Q: The target is the Gnk2-homologous domain of Arabidopsis thaliana cysteine-rich repeat secretory protein 1: DQGPFVTWTSYDTTLYQFYFINTVEYRMDRLIQEAYSSSSYFAEETYHVSYLGEVYDLNGLVQCTPDLNQYDCYRCLKSAYNETKDCCYGKRFALVYSSNCMLTYKATFL

The starting antibody Fv, numbered sequentially along each chain, is: VH: EVQLVQSGAEVKKPGSSVKVSCKASGGTSRVYEISWVRQAPGQGLEWMGGIFPFLDVANYAQKFQGRVTITADESTSTAYMELSSLRSEDTAVYYCARTDLFRSRGFIWGQGTLVTVSS VL: NFMLTQPHSVSESPGKTVTISCTRSSGSIGSSSVYWYQQRPGSAPTTVIYRNSKRPSGVPDRFSGSIDSSSNSASLTISGLKTEDEADYYCQSFDRSTKYFVFGGGTKLTVL

A model of the two together, with the target as the first chain:
């Protein structure tokens, strides 16, 4: 019911990669929960990060197609997130999508 | 409903550059791809490259790598294609097109921009 | 990388049926969805078939699309041919490895 996924990522990482990875996991899990439980199957946020002098906005966005039921939307988004662990771990942005769902995040430094 | 409007026709000399714009109106999705496709007179459609404005990430067909630059300005909903070192064989209609990432209903095409390269 | 091969031209009489083929050179035709575009002279292309076989709103049901795994091809079939169907037709697919869109060479349909 998911994949195959198309993936895009960056070459660049953050200074504190484990902090970044943990922050992404926490924020994306919240977005996934918000999306599959909403009528639009959509959620996005801008999350401000300030850690040991490194400052950026983490933009997250998730979406499912409207024809999925809630459980299939959740499974598709979780699978897309798990795909980021293979393609995109620690990178400043990732985009993962299939015919059924999309998950993306990016860090924008100031 | 998404509509794409491109900048007007251009006449260019060999060796110069051209920059074509593509402004989107309508549509609600934050994440989509804008492709550039050209068509020389009497010829077929040739994909040149595309960009995700949300990520500011472009991908180029190998044939055009090094000569084409695709950019986007999300605040104005406008994408740009710049082709450098123009030659007479670059005379073509240049289309922009939008596509959704999943369950796509195909390209939504701009009206096309004729670029004529002549001495 | 793969190529999509179409016949250069096809012709048929009004009321008859024409089929335009789109053959993929490597990898399975079924690995990505196939799209079909109609282009009339002087106009931008428009979608007549998406995701192998589906019709956009406003496209007559005499347009149909199909996939044949044994010949590794897609087909656009136009039945009840009308003079207004005279146009160039392009198939398109997506290469997941390069993330390029690939167009067929195009087929000029003449309605005699």
């Amino acid at each position: 019911d998911q994949g195959p996924f198309v993936t895009w990522t960056s070459y660049d990482t953050t200074l504190y990669q484990f902090y970044f990875i943990n922050t992404v996991e926490y924020r994306m899990d919240r977005l996934i929960q918000e999306a599959y439980s909403s009528s639009s199957y959509f959620a996005e946020e801008t999350y401000h990060v300030s850690y040991l002098g490194e400052v950026y906005d983490l933009n997250g966005l998730v979406q499912c197609t409207p024809d999925l039921n809630q459980y299939d939307c959740y499974r598709c988004l979780k699978s897309a997130y798990n795909e980021t662990k293979d393609c995109c771990y620690g990178k400043r942005f990732a985009l993962v999508y299939s015919s059924n769902c999309m998950l993306t995040y990016k860090a924008t430094f100031l | 409903e998404v509509q794409l409007v491109q900048s007007g026709a251009e006449v260019k000399k060999p060796g110069s550059s051209v920059k074509v714009s593509c402004k989107a109106s309508g549509g609600t999705s934050r994440v989509y791809e804008i492709s550039w496709v050209r068509q020389a007179p009497g010829q077929g459609l040739e994909w040149m490259g595309g960009i995700f404005p949300f990520l500011d990430v472009a991908n180029y067909a190998q044939k055009f790598q090094g000569r084409v630059t695709i950019t986007a300005d999300e605040s104005t909903s406008t994408a740009y294609m710049e082709l450098s070192s123009l030659r007479s064989e670059d005379t073509a209609v240049y289309y922009c097109a939008r596509t959704d990432l999943f369950r796509s209903r195909g390209f939504i095409w701009g009206q096309g921009t004729l670029v004529t390269v002549s001495s | 990388n793969f190529m999509l091969t179409q016949p250069h031209s096809v012709s048929e009489s009004p009321g008859k049926t024409v089929t335009i083929s789109c053959t993929r050179s490597s990898g399975s035709i079924g690995s990505s969805s196939v799209y079909w575009y109609q282009q009339r002279p002087g106009s931008a292309p428009t979608t007549v078939i998406y995701r192998n076989s589906k019709r956009p709103s406003g496209v007559p049901d005499r347009f149909s699309g199909s996939i044949d795994s044994s010949s590794n091809s897609a087909s656009l079939t136009i039945s009840g041919l009308k003079t207004e169907d005279e146009a160039d037709y392009y198939c398109q697919s997506f290469d997941r490895s390069t993330k390029y869109f690939v167009f067929g060479g195009g087929t000029k349909l003449t309605v005699l």

A: All structures and binding changes here are computed predictions, not laboratory measurements.

Q: What is the verdict on heavy V31T/F52Y/L55F/F102S?

A: Strongly detrimental to predicted binding. Heavy F102 lies against a broad target patch including Q63, T65, S99 and M102, whereas serine only hydrogen-bonds to target Q63 and touches C101. Heavy F54 also lets go of target K106. Lost packing may be the cause, but no single swap can be blamed.

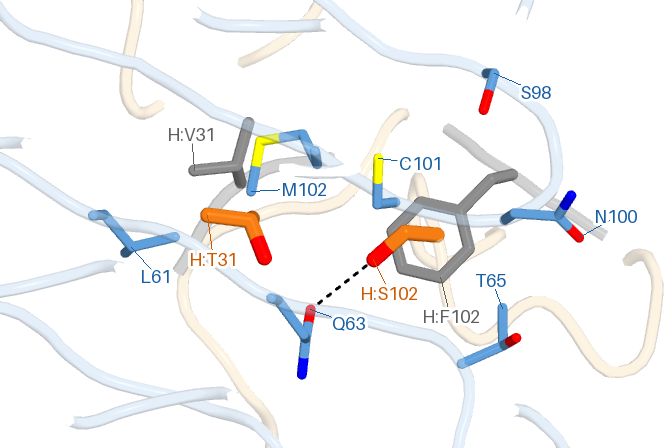
Heavy F102S/V31T near target L61, Q63 and M102, with old side chains gray, new ones orange and target residues blue. Dashes in these pictures mark polar contacts in a single prediction; the discussion ignores those that don't recur across predictions.

Q: True or false: heavy L101M/R103S strengthens binding.

A: False; predicted binding is essentially unchanged, so the parent stays. Methionine keeps hydrophobic contact with target Y97 and M102. Serine gives up a salt bridge to target D67 and a hydrogen bond to N100, suggesting these are dispensable here.

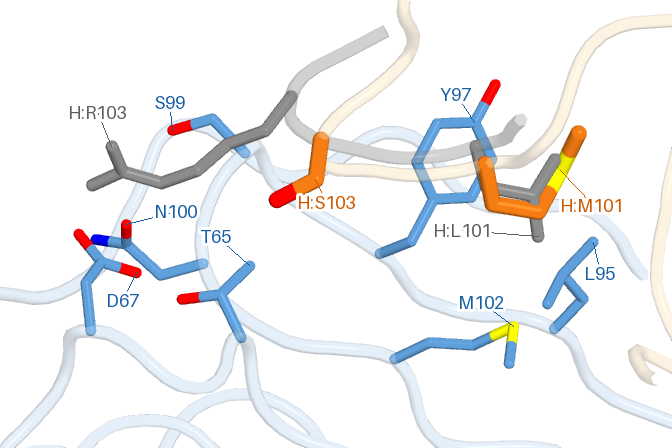
Heavy L101M/R103S near target D67, Y97, N100 and M102.

Q: Does heavy F52M with light K99D leave affinity intact?

A: No, predicted affinity drops sharply. Methionine still touches target W8 and L95. The shorter, acidic aspartate, however, loses lysine's contact with target V6 and its hydrogen bond to the T7 backbone, making it the likelier cause.

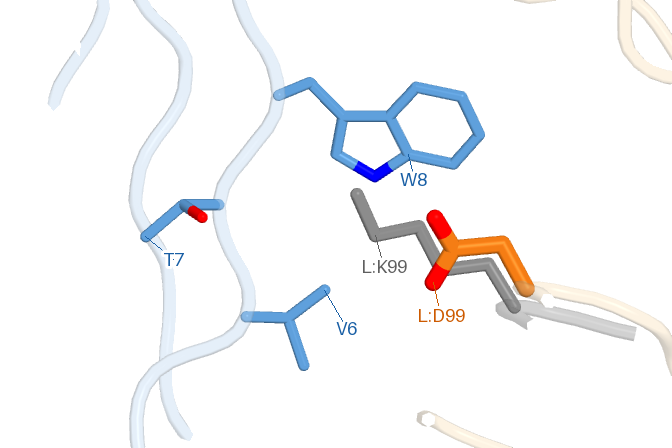
Light K99D beside target V6, T7 and W8.

Q: What happens with heavy F52Y/V57T and light K99D?

A: Predicted binding decreases greatly. In the parent, all three positions touch target W8. This candidate cannot be placed reliably on the target, so its new contacts are unknown.

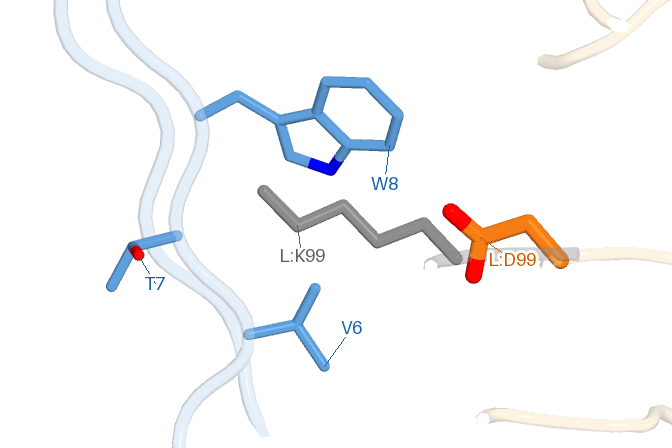
Light K99D with target V6, T7 and W8.

Q: Verdict on heavy L55K/V57L/R103Y?

A: Very detrimental, by prediction. Lysine puts a charge beside target F93 and loses L95, plausibly a poor match for this hydrophobic patch. Heavy L57 no longer touches target F93, and tyrosine cannot keep arginine's salt bridge to target D67, though light R51 takes it over.

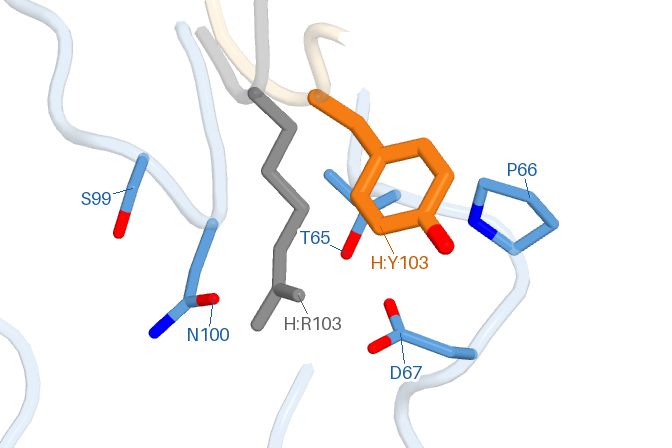
Heavy R103Y near target T65, D67 and N100.

Q: True or false: heavy L55F/L101F/F102G strengthens binding.

A: True, modelled binding improves, and this candidate becomes the parent. Heavy F55 keeps target F93, L95 and K106 and adds T104, while heavy F101 narrows its contacts to target Y97. Glycine trades ring packing for a backbone-to-backbone hydrogen bond with target T65, and light R51 engages target D67 and N100. A fuller hydrophobic fit and a more flexible loop may both contribute.

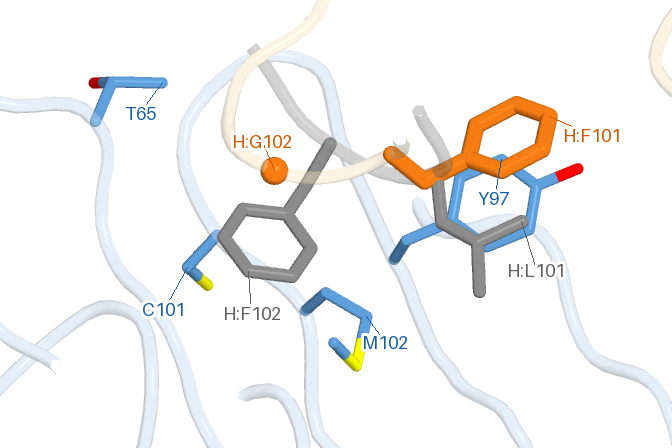
Heavy F102G/L101F near target T65 and Y97, with the old binder laid onto the new pose.

Q: Does heavy E33R/F52Y with light S33Y/R96A leave affinity as it is?

A: No, predicted affinity actually rises slightly, and all four swaps carry forward. Heavy Y52 retains target W8 and L95 while hydrogen-bonding to Y97. Light Y33 bonds to target D67 and N100, beyond serine's reach. Heavy R33 and light A96 only graze the target, so the tyrosines are the likelier contributors.

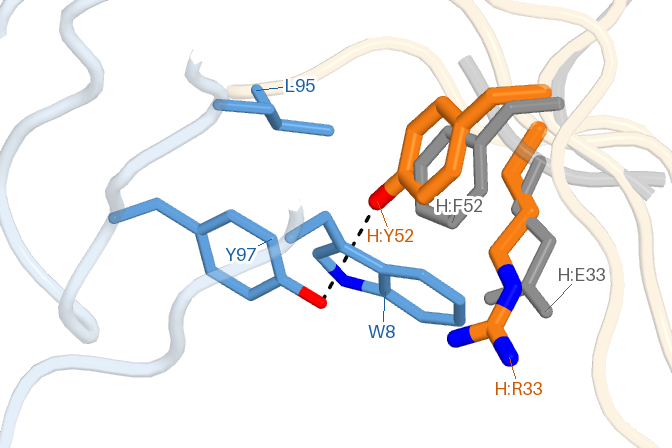
Heavy F52Y/E33R near target W8, L95 and Y97.

Q: Suppose heavy Y52F/D56G goes in. What happens?

A: Predicted binding stays put, and the parent is kept. Phenylalanine replaces the hydrogen bond to target Y97 with packing, suggesting the ring matters more than the hydroxyl. Heavy position 56 makes no lasting contact either way.

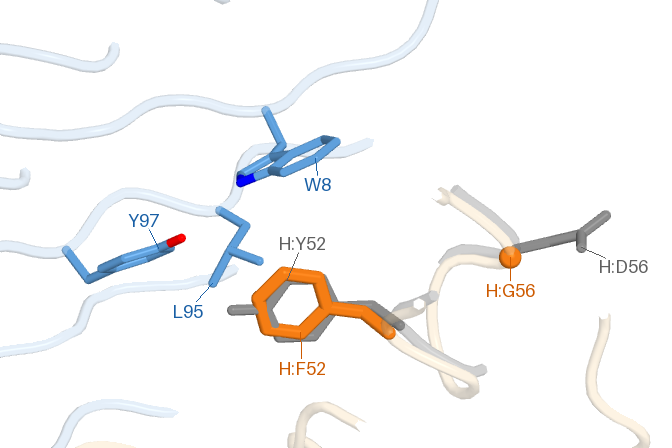
Heavy Y52F/D56G with target W8, L95 and Y97.

Q: Verdict on heavy R105P with light S31G?

A: Neutral in the prediction, so neither is adopted. Before and after, heavy position 105 has no stable target contact and light position 31 merely brushes target S99.

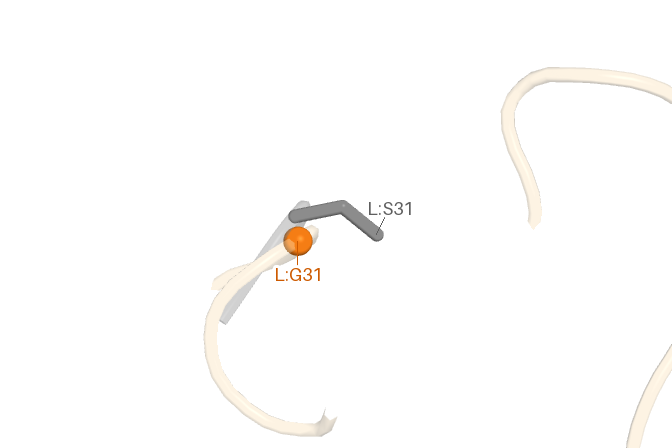
Light S31G, with no target residue close enough to draw.

Q: True or false: heavy N59V/G102T/R103L with light A96M strengthens binding.

A: False; computed binding gets weaker. In this parent, heavy R103 rests against target F42 and hydrogen-bonds to Q63, and leucine does neither. Threonine reaches target Q63 and methionine reaches target P4 and V6, apparently without compensating. Losing glycine's flexibility may also matter.

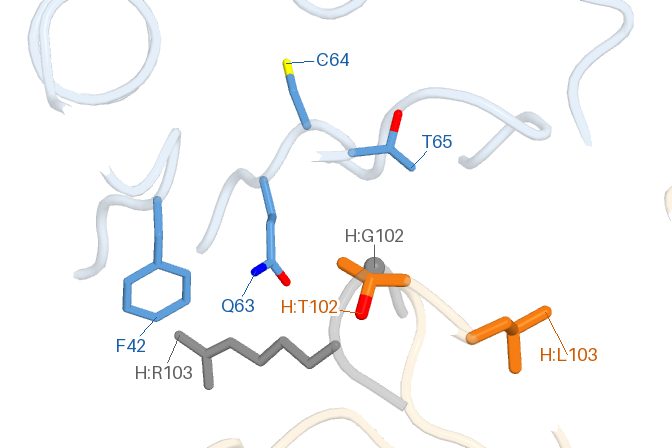
Heavy G102T/R103L near target F42, Q63 and T65.

Q: Does heavy R30K/F55L/F101L with light K99E leave affinity intact?

A: No, expected affinity falls steeply. Heavy L55 loses target T104 and K106, and heavy L101 covers less of the patch around target T65 and S99 than the ring does. Light E99 loses target W8 and the T7 backbone bond. Smaller side chains and the charge reversal probably share the cost.

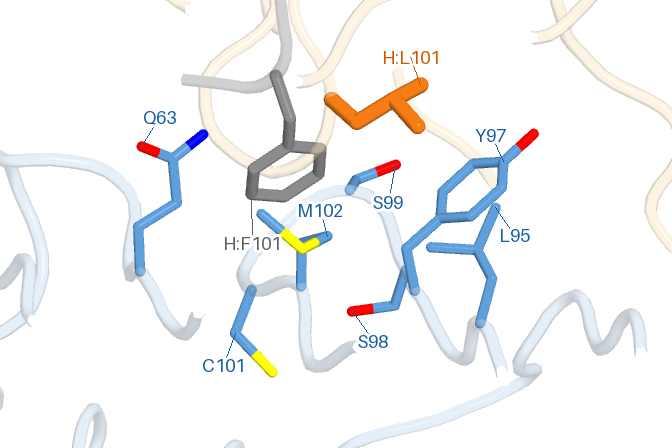
Heavy F101L among target Q63, L95, Y97 and M102.

Q: What happens with light Y33D/K99D?

A: Predicted binding decreases sharply, and no dependable bound arrangement emerges. In the parent, light Y33 bonds to target D67 and N100, and light K99 to the target T7 backbone. One aspartate might repel target D67 and the other forfeit the backbone bond, but that is inference.

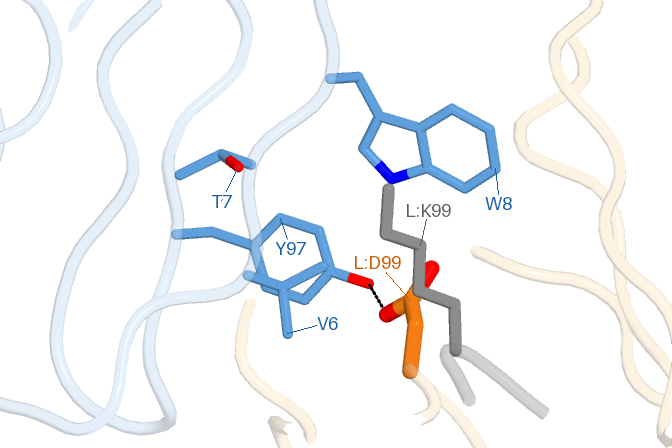
Light K99D with target V6, T7, W8 and Y97.

Q: Verdict on heavy F55L/F101L with light Y33R/T98V?

A: Detrimental to modelled binding. The leucines again give up contacts, including target T104, K106 and T65. Light R33 bonds to target S99 instead of D67 and N100, and light V98 has no steady partner. Light K99 is retained this time, which supports a role for the aromatic rings without singling one out.

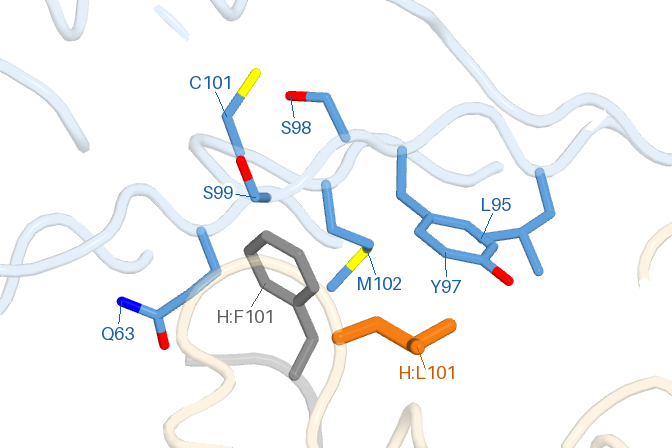
Heavy F101L near target L95, Y97, S99 and M102.

Q: True or false: heavy T99D/R105P strengthens binding.

A: True, predicted binding improves slightly, making this the parent. Neither position holds the target before or after, so direct contacts do not explain it. The loop may settle differently: heavy R33 gains a hydrogen bond to target Y97 and heavy Y52 one to target W8, while heavy F101 loses some packing.

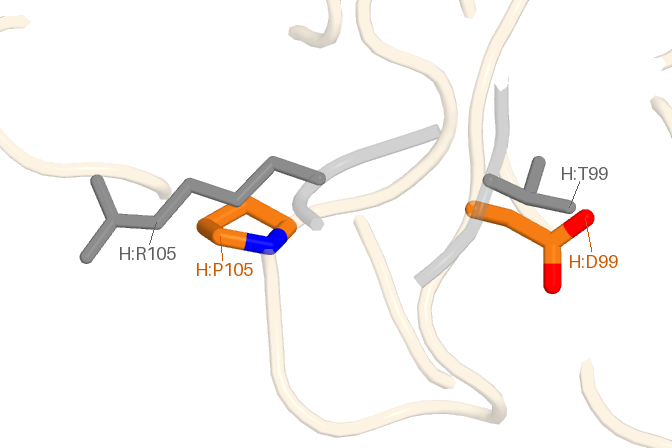
Heavy T99D/R105P, with no target residue near enough to show.

Q: Does heavy R33Y/F55S leave affinity intact?

A: No, predicted affinity drops a long way. Serine retains only target F93 from the patch it shares with L95, T104 and K106, and heavy Y33 loses the bond to target Y97. A small polar residue seems a poor substitute for the ring, though either swap could contribute.

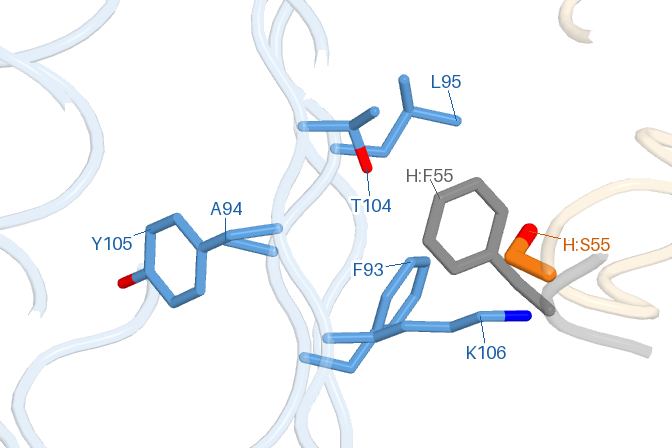
Heavy F55S near target F93, L95, T104 and K106.

Q: What happens with heavy R103S and light R51N?

A: Computed binding decreases. Heavy R103 now hydrogen-bonds to the target backbone at S40, Y41 and C64, while light R51 forms a salt bridge with target D67 and bonds to T65, S99 and N100. Neither shorter replacement keeps a steady contact. Heavy R103S is tolerated in an earlier candidate, so the cost may come from light R51N or from the new role of heavy R103.

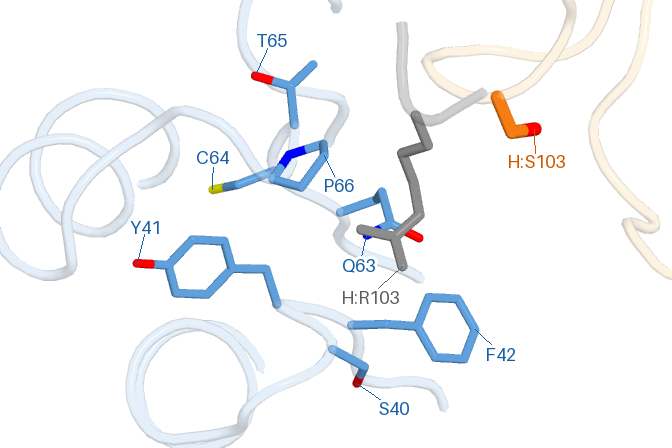
Heavy R103S near target S40, Y41, Q63 and C64.

Q: Which design comes out best overall?

A: The one carrying heavy E33R/F52Y/L55F/T99D/L101F/F102G/R105P and light S33Y/R96A. Its interface is confidently modelled, and it is predicted to bind far better than the start: VH: EVQLVQSGAEVKKPGSSVKVSCKASGGTSRVYRISWVRQAPGQGLEWMGGIYPFFDVANYAQKFQGRVTITADESTSTAYMELSSLRSEDTAVYYCARDDFGRSPGFIWGQGTLVTVSS VL: NFMLTQPHSVSESPGKTVTISCTRSSGSIGSSYVYWYQQRPGSAPTTVIYRNSKRPSGVPDRFSGSIDSSSNSASLTISGLKTEDEADYYCQSFDASTKYFVFGGGTKLTVL

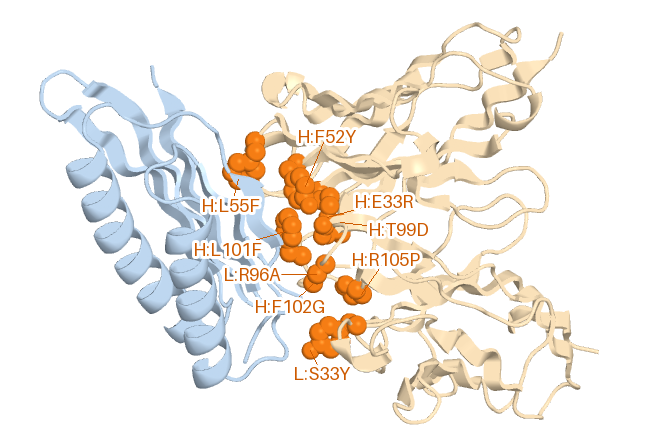
The whole final complex, with the target pale blue, the binder pale orange and side chains that differ from the start as orange spheres.

Q: What does this target want from a binder?

A: The predictions favor aromatic rings against its strands: heavy F55 on target F93, L95, T104 and K106, tyrosine or phenylalanine at heavy 52 on target W8, L95 and Y97, and heavy F101 on target Y97 and M102, with glycine next to it at heavy 102.

Around these, they favor long hydrogen-bond donors: light K99 at the target T7 backbone, light R51 and Y33 at the target loops bearing D67 and N100, and heavy R103 at the target backbone near S40.

They argue most consistently against an acidic residue at light 99, and also against a polar or charged one at heavy 55, or shortening heavy R103 and light R51 together. Every candidate combines swaps, so these preferences for individual positions remain inferences.